The target is a DUF1904 domain-containing protein from Mesoplasma.

Target sequence: MPILKFNGTTEEKVKEYSKKINEIADLIVSKPEAILMMVNNNNIFVAKNTNKRIYVEVDWLKRSEESRVLLVQHLTNFFGNQGVNVSVKFTEINNDLYVNNEKRG

Starting minibinder sequence: LSEPERILEEALRLIRDHMEDPGEARRLSARIRRAVEEGRRRGSSKAMAEGIRVVMMAGVELSRRVSDPEVQDKIMKFVVRAMRLARRLSQ

Modelled complex:
Amino acid sequence: MPILKFNGTTEEKVKEYSKKINEIADLIVSKPEAILMMVNNNNIFVAKNTNKRIYVEVDWLKRSEESRVLLVQHLTNFFGNQGVNVSVKFTEINNDLYVNNEKRG
Amino acid sequence: LSEPERILEEALRLIRDHMEDPGEARRLSARIRRAVEEGRRRGSSKAMAEGIRVVMMAGVELSRRVSDPEVQDKIMKFVVRAMRLARRLSQ
């Protein structure tokens, strides 16, 4: 289950991005319903730089370099307009995931 | 045309239509032509998948150089189609 955690953007913009879920699912080899998108209610501050920044944390089971490159480009195209810097950080997680008291992994 | 050849021709058209620098367009076009020719010459589905991945990444490179959101979306939809073909050929 890939988890995309969005920082420095809005729930409205993430909902708009989620309309591309079938593309995203194909890029990262996932079912659309297995992808979680979380919107963190926080502010991003860079002490020596006031350019707007969106920071996306992606937790996923190991994927190919190809999937990583494609997802980064897809996120950057959508969020990276008008001087917004898009940072994406990947963390490989294990499959110790439980949903409704059943192991999904 | 075969499916790999259709993907190549679409990529060539996108590069011609949207790459502003003609020298870069020629360089990128030559690269993807060579990649598909090499895949065809080697004759396996796996070899062609490698060629199609080069075509796919050319689309990614083109997408980085285009600022029009509608054109970027068009190119990314092409990239997804090329990716799907490469994955099928790799099976």

All the structures and binding changes here were computed by a prediction model, and none was measured in the lab.

In the first round, Q72K made predicted binding stronger. The original glutamine, on the binder's fourth helix, only grazed the target's N77, whereas the lysine lay against it. Lysine has a long, flexible stem that can rest on a neighbour while its charged tip stays in water, which may explain the gain. This design became the running best.

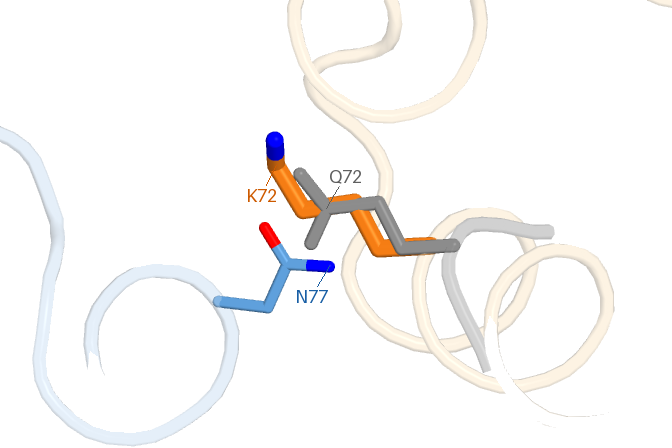
Q72K beside the target's N77, with the old side chain in gray, the new one in orange and target residues in blue. Each close-up shows one of several predicted models, with close polar atoms joined by dashes; a bond that most other predictions lack is treated as absent in the text.

I'd call K72D+M83K, in round two, a loser for predicted binding. The aspartate at 72 still touched the target's N77, though with a shorter side chain and the opposite charge. Further along helix 4, M83 had rested against the target's D26, L27 and L70. Its replacement kept both leucine contacts and formed a salt bridge with E66, while the binder's R87 lost its hydrogen bonds to the backbone of D26 and L27. This round alone could not show which substitution was responsible, and the pair was dropped.

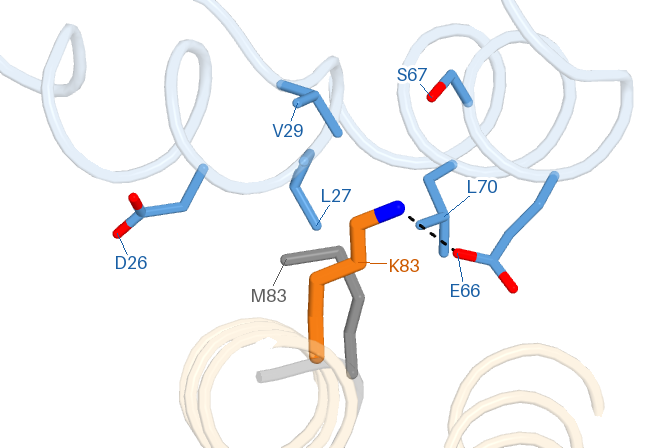
The M83K substitution with the target's D26, L27, V29, E66, S67 and L70.

For M83K alone, in round three, the model expected binding to rise. The lysine gave up the methionine's contacts with the target's D26 and L27, stayed against L70 and paired with E66. The binder's R87 lost its own bridge to E66 and its backbone hydrogen bonds, settling against V29 instead. Lysine plausibly suited this spot because it offered a greasy stem to a leucine and a positive tip to a glutamate. The substitution was carried forward, and its success pointed to K72D as the liability in round two.

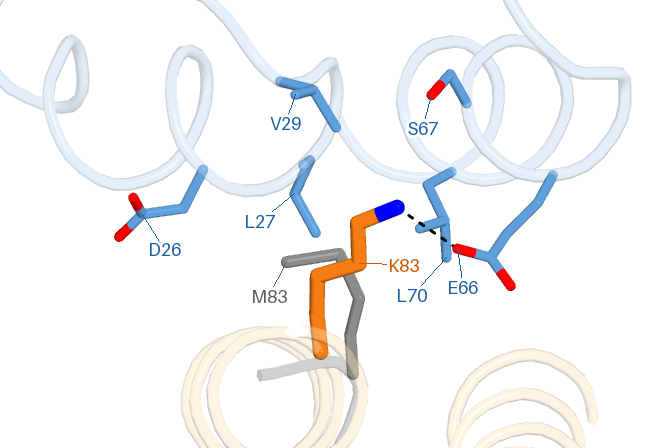
M83K among the target's D26, L27, V29, E66, S67 and L70.

Once S63Y was introduced in round four, the design became a much weaker binder in the prediction. S63, on helix 3, had made a hydrogen bond to the target's N77. The tyrosine also bonded to N77, added a hydrogen bond to the backbone of Q73 and leaned on both residues. Elsewhere, however, the binder's V60 and M76 came away from Q73, and M56 from L70. The bulky ring may have gained its own contacts at the expense of the surrounding fit. The serine stayed.

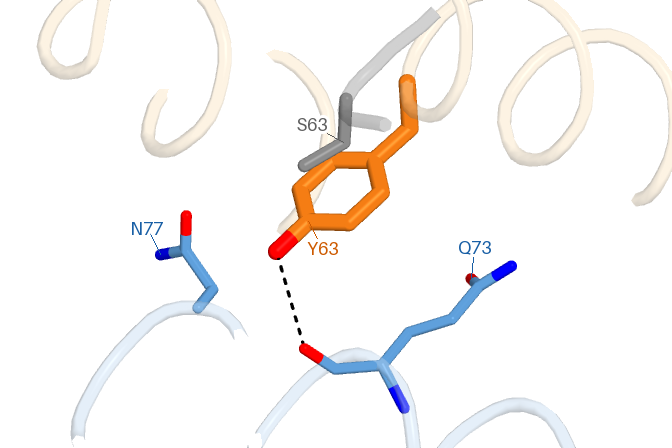
S63Y next to the target's Q73 and N77.

Scoring R53K in round five suggested essentially unchanged binding. The arginine on helix 3 had formed a salt bridge with the target's E66, and the lysine kept that bridge while also lying against the glutamate. One long, positive side chain apparently stood in for another, and the running best was left as it was.

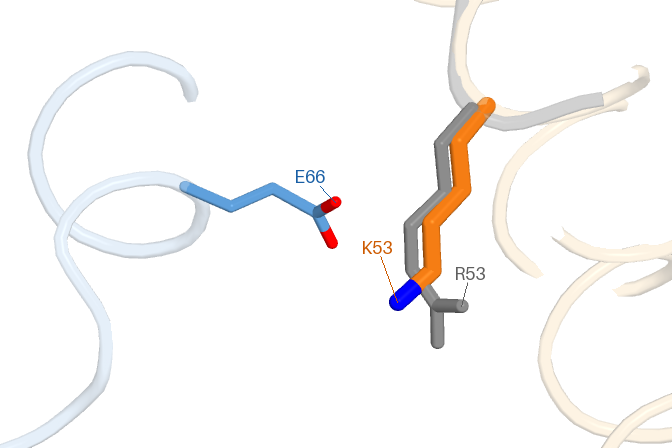
R53K alongside the target's E66.

With R64N in round six, predicted binding held steady. R64, also on helix 3, had donated a hydrogen bond to the target's Q73, which the shorter asparagine scarcely reached. Losing that bond had little apparent cost, perhaps because water can satisfy such polar groups about as well as they satisfy each other. The substitution was not kept.

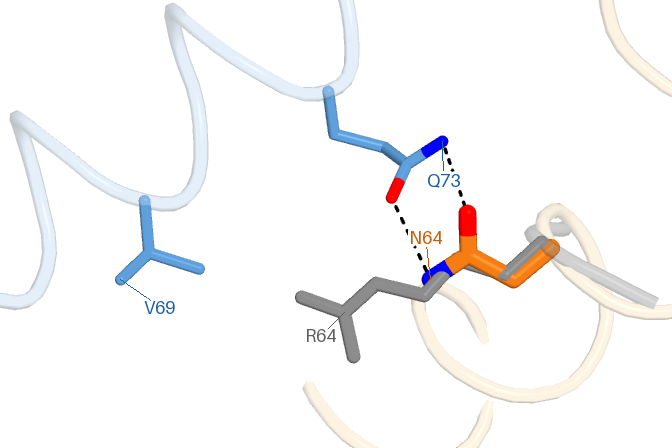
R64N with the target's V69 and Q73.

In round seven, R53V+G59M made modelled binding stronger. The valine replaced the salt bridge to the target's E66 with simple side-chain contact, and position 59 had no consistent contact with the target as either glycine or methionine. Around them, helix 3 engaged differently: M57 picked up the target's E66 and L70, and V60 picked up V69, while M56 left E66 and L70 and S63 lost its hydrogen bond to N77.

Methionine favors a helix more than glycine does, so it may have steadied the binder, or the smaller valine may have let the helix settle. Neither substitution was tested alone, so the credit belonged to the pair, and both entered the running best.

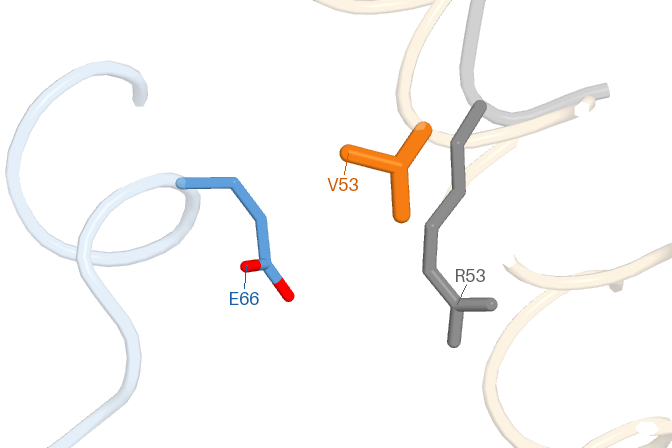
The R53V substitution beside the target's E66.

I'd call K72Y, in round eight, a heavy loser for predicted binding. The lysine had lain along the target's N77, but with tyrosine in its place the model could no longer position the binder reliably, leaving no trustworthy new contacts to read. A rigid, uncharged ring may be a poor replacement for a flexible, positive chain here. K72 was retained.

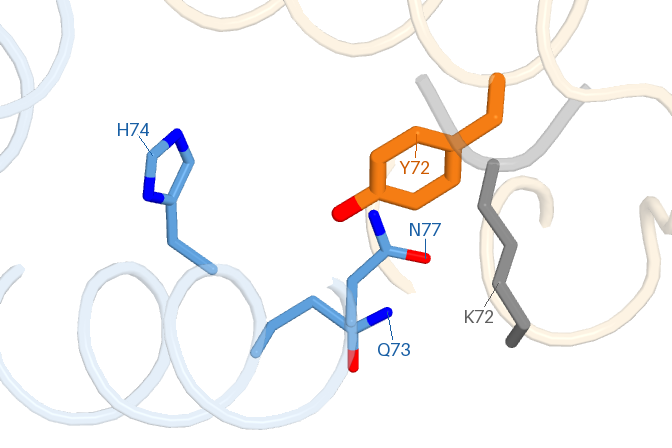
K72Y with the target's Q73, H74 and N77.

For M57R in round nine, the model expected binding to fall. M57 on helix 3 had been nestled against the target's E66, V69 and L70, while the arginine made only glancing contact with E65, E66 and V69. The nearby glutamates might have looked like good partners, but no salt bridge appeared, and the binder's R87 also lost its bridge to D26. The likely lesson was that the valine and leucine here were better covered by a nonpolar side chain, and the methionine remained.

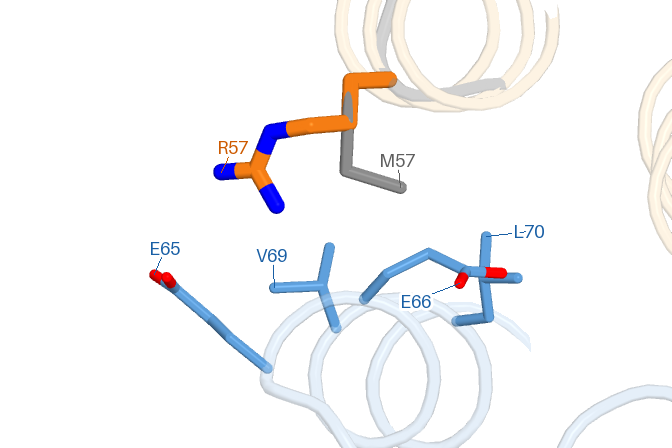
M57R near the target's E65, E66, V69 and L70.

Once K77S+K83F was introduced in round ten, the design became a far weaker predicted binder. K77 on helix 4 had formed a salt bridge with the target's E23 while sitting near the like-charged K20. The serine removed that repulsion but offered E23 only a hydrogen bond. In the running best, K83 by now touched the target's L27, bridged to E66 and hydrogen-bonded to S67 and the L27 backbone. Phenylalanine pressed against L27, E66 and L70 but could make none of those polar interactions.

The binder's M57 and V60 also lost the contacts they had gained in round seven. Giving up the charged pairings was a plausible cause of the drop, though the blame could not be divided between the substitutions. Both were discarded.

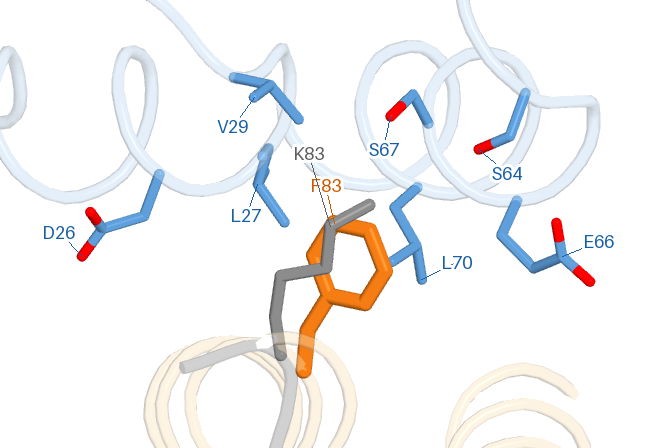
The K83F substitution with the target's D26, L27, V29, S64, E66, S67 and L70.

Scoring R87F in round eleven suggested about the same binding as the running best. R87, near the end of helix 4, had bridged to the target's D26 and touched V29 in the neighbouring loop. Phenylalanine kept only the V29 contact. The bridge seemed dispensable, possibly because the binder's R84 also paired with D26, but the swap offered no gain and was set aside.

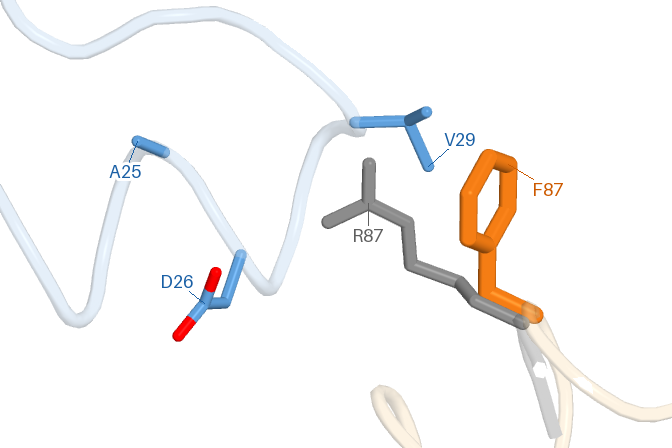
R87F beside the target's A25, D26 and V29.

With V53A in round twelve, modelled binding stayed level. The valine had rested on the target's E66, which the alanine hardly reached, and the binder's K83 lost its hydrogen bonds to S67 and the L27 backbone. The result implied that neither the valine's contact nor those bonds were essential. V53 stayed in the running best.

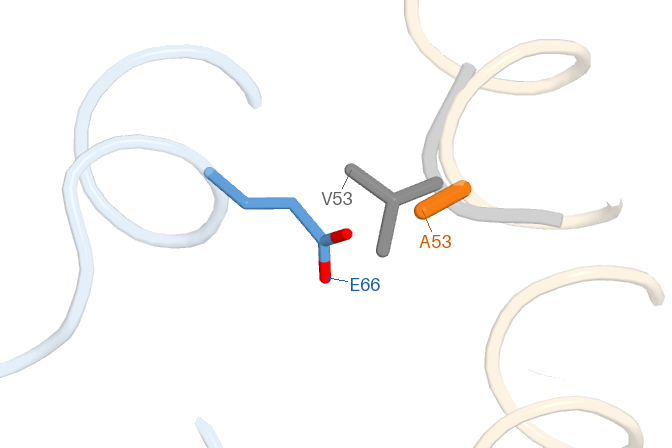
V53A next to the target's E66.

In round thirteen, R87S made no real difference to predicted binding. The serine lost both the arginine's salt bridge with the target's D26 and its contact with V29, and found no lasting partner of its own. Even the contact that phenylalanine had preserved now looked optional, suggesting that position 87 contributed little. The running best was unchanged.

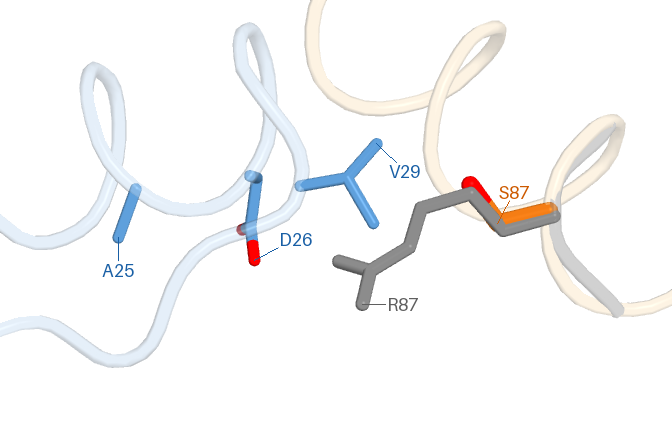
R87S with the target's A25, D26 and V29.

I'd call S63R+M76Q, in round fourteen, a major loser for modelled binding. S63 had only brushed the target's Q73 and N77, whereas M76 on helix 4 had been tucked against L27, Q73 and H74. The variant had no dependable binding arrangement, so its contacts could not explain the loss. Arginine may have crowded position 63, as tyrosine seemed to, or the polar glutamine may have spoiled the methionine's fit. Neither was carried forward.

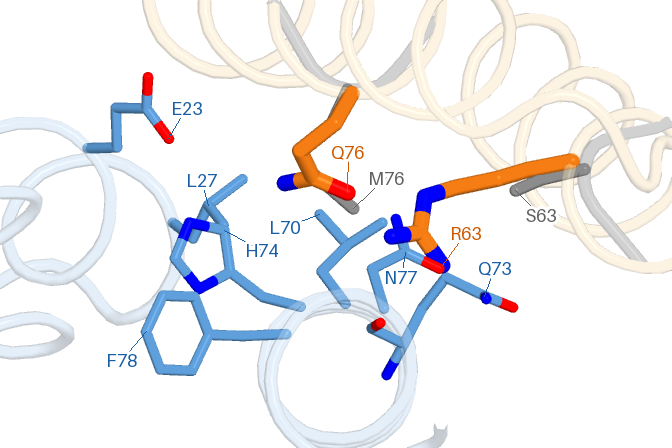
M76Q and S63R, with the variant laid onto the earlier design's pose, near the target's E23, L27, L70, Q73, H74, N77 and F78.

For K72H in round fifteen, the model expected binding to fall sharply. As with tyrosine, replacing the lysine that lay against the target's N77 left the binder's placement uncertain. Histidine is shorter, stiffer and mostly neutral. Taken with the glutamine, aspartate and tyrosine results, this suggested a preference for length, flexibility and positive charge together, although the contact with N77 did not by itself explain such sensitivity. The lysine was kept.

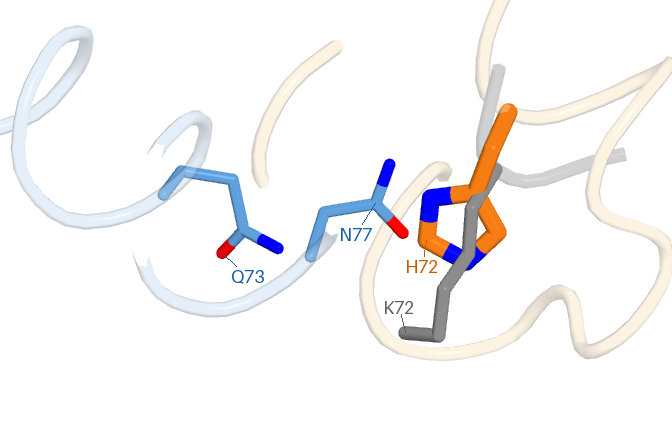
K72H beside the target's Q73 and N77.

Once R87H was introduced in round sixteen, the design was predicted to bind neither more tightly nor more weakly. Like phenylalanine, histidine stayed against the target's V29 and gave up the salt bridge to D26. Position 87 had now tolerated large, small, polar and nonpolar replacements, and the arginine remained in place.

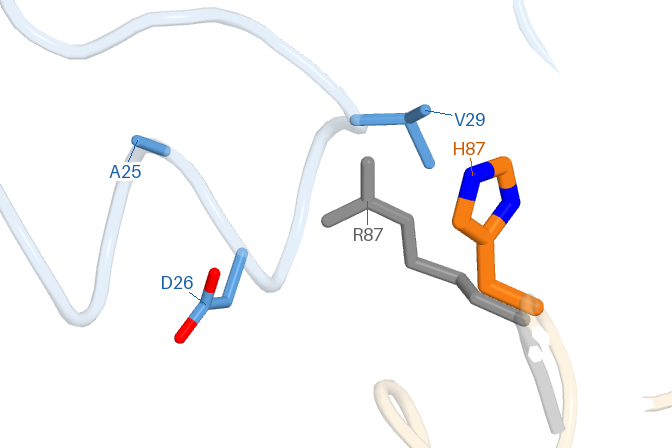
R87H near the target's A25, D26 and V29.

Scoring K83M in round seventeen suggested much poorer binding. Restoring the original methionine left only contact with the target's L27, removing the salt bridge to E66 and the hydrogen bonds to S67 and the L27 backbone. This reversal isolated the lysine's value and agreed with round three. Since those hydrogen bonds had been lost harmlessly in round twelve, the pairing with E66 was the likeliest source of its advantage. K83 stayed.

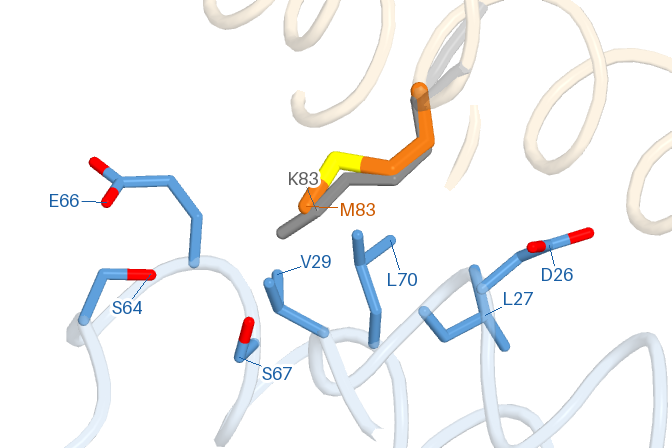
K83M among the target's D26, L27, V29, S64, E66, S67 and L70.

The best design overall was the one from round seven, carrying R53V+G59M+Q72K+M83K. It was predicted to bind far better than the starting design, and the model was confident in its interface.

Final sequence: LSEPERILEEALRLIRDHMEDPGEARRLSARIRRAVEEGRRRGSSKAMAEGIVVVMMAMVELSRRVSDPEVKDKIMKFVVRAKRLARRLSQ

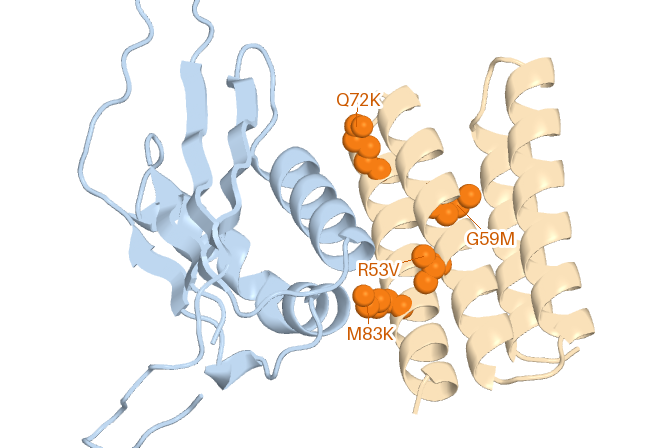
The whole final complex, with the target in pale blue, the binder in pale orange and the side chains that differ from the start as orange spheres.

For this target, the predictions favored binder helices 3 and 4 presenting a nonpolar middle with well-placed charges around it. The clearest preferences were lysine at 83, reaching past the target's L27 to E66, lysine at 72 against N77, and methionine at 57 over V69 and L70. The binder's V60, M76, V79 and V80 filled out the nonpolar surface, while its D73, K77 and R84 paired with the target's K20, E23 and D26, respectively, though none of these was tested alone. A small residue at 53 together with methionine at 59 was also favored, and positions 64 and 87 were forgiving.

The predictions argued against rings or, less directly, an acid at 72, a purely nonpolar side chain at 83, arginine at 57 and bulk at 63. They also cautioned against judging a substitution by its own new contacts, since the fit of its neighbours could suffer at the same time.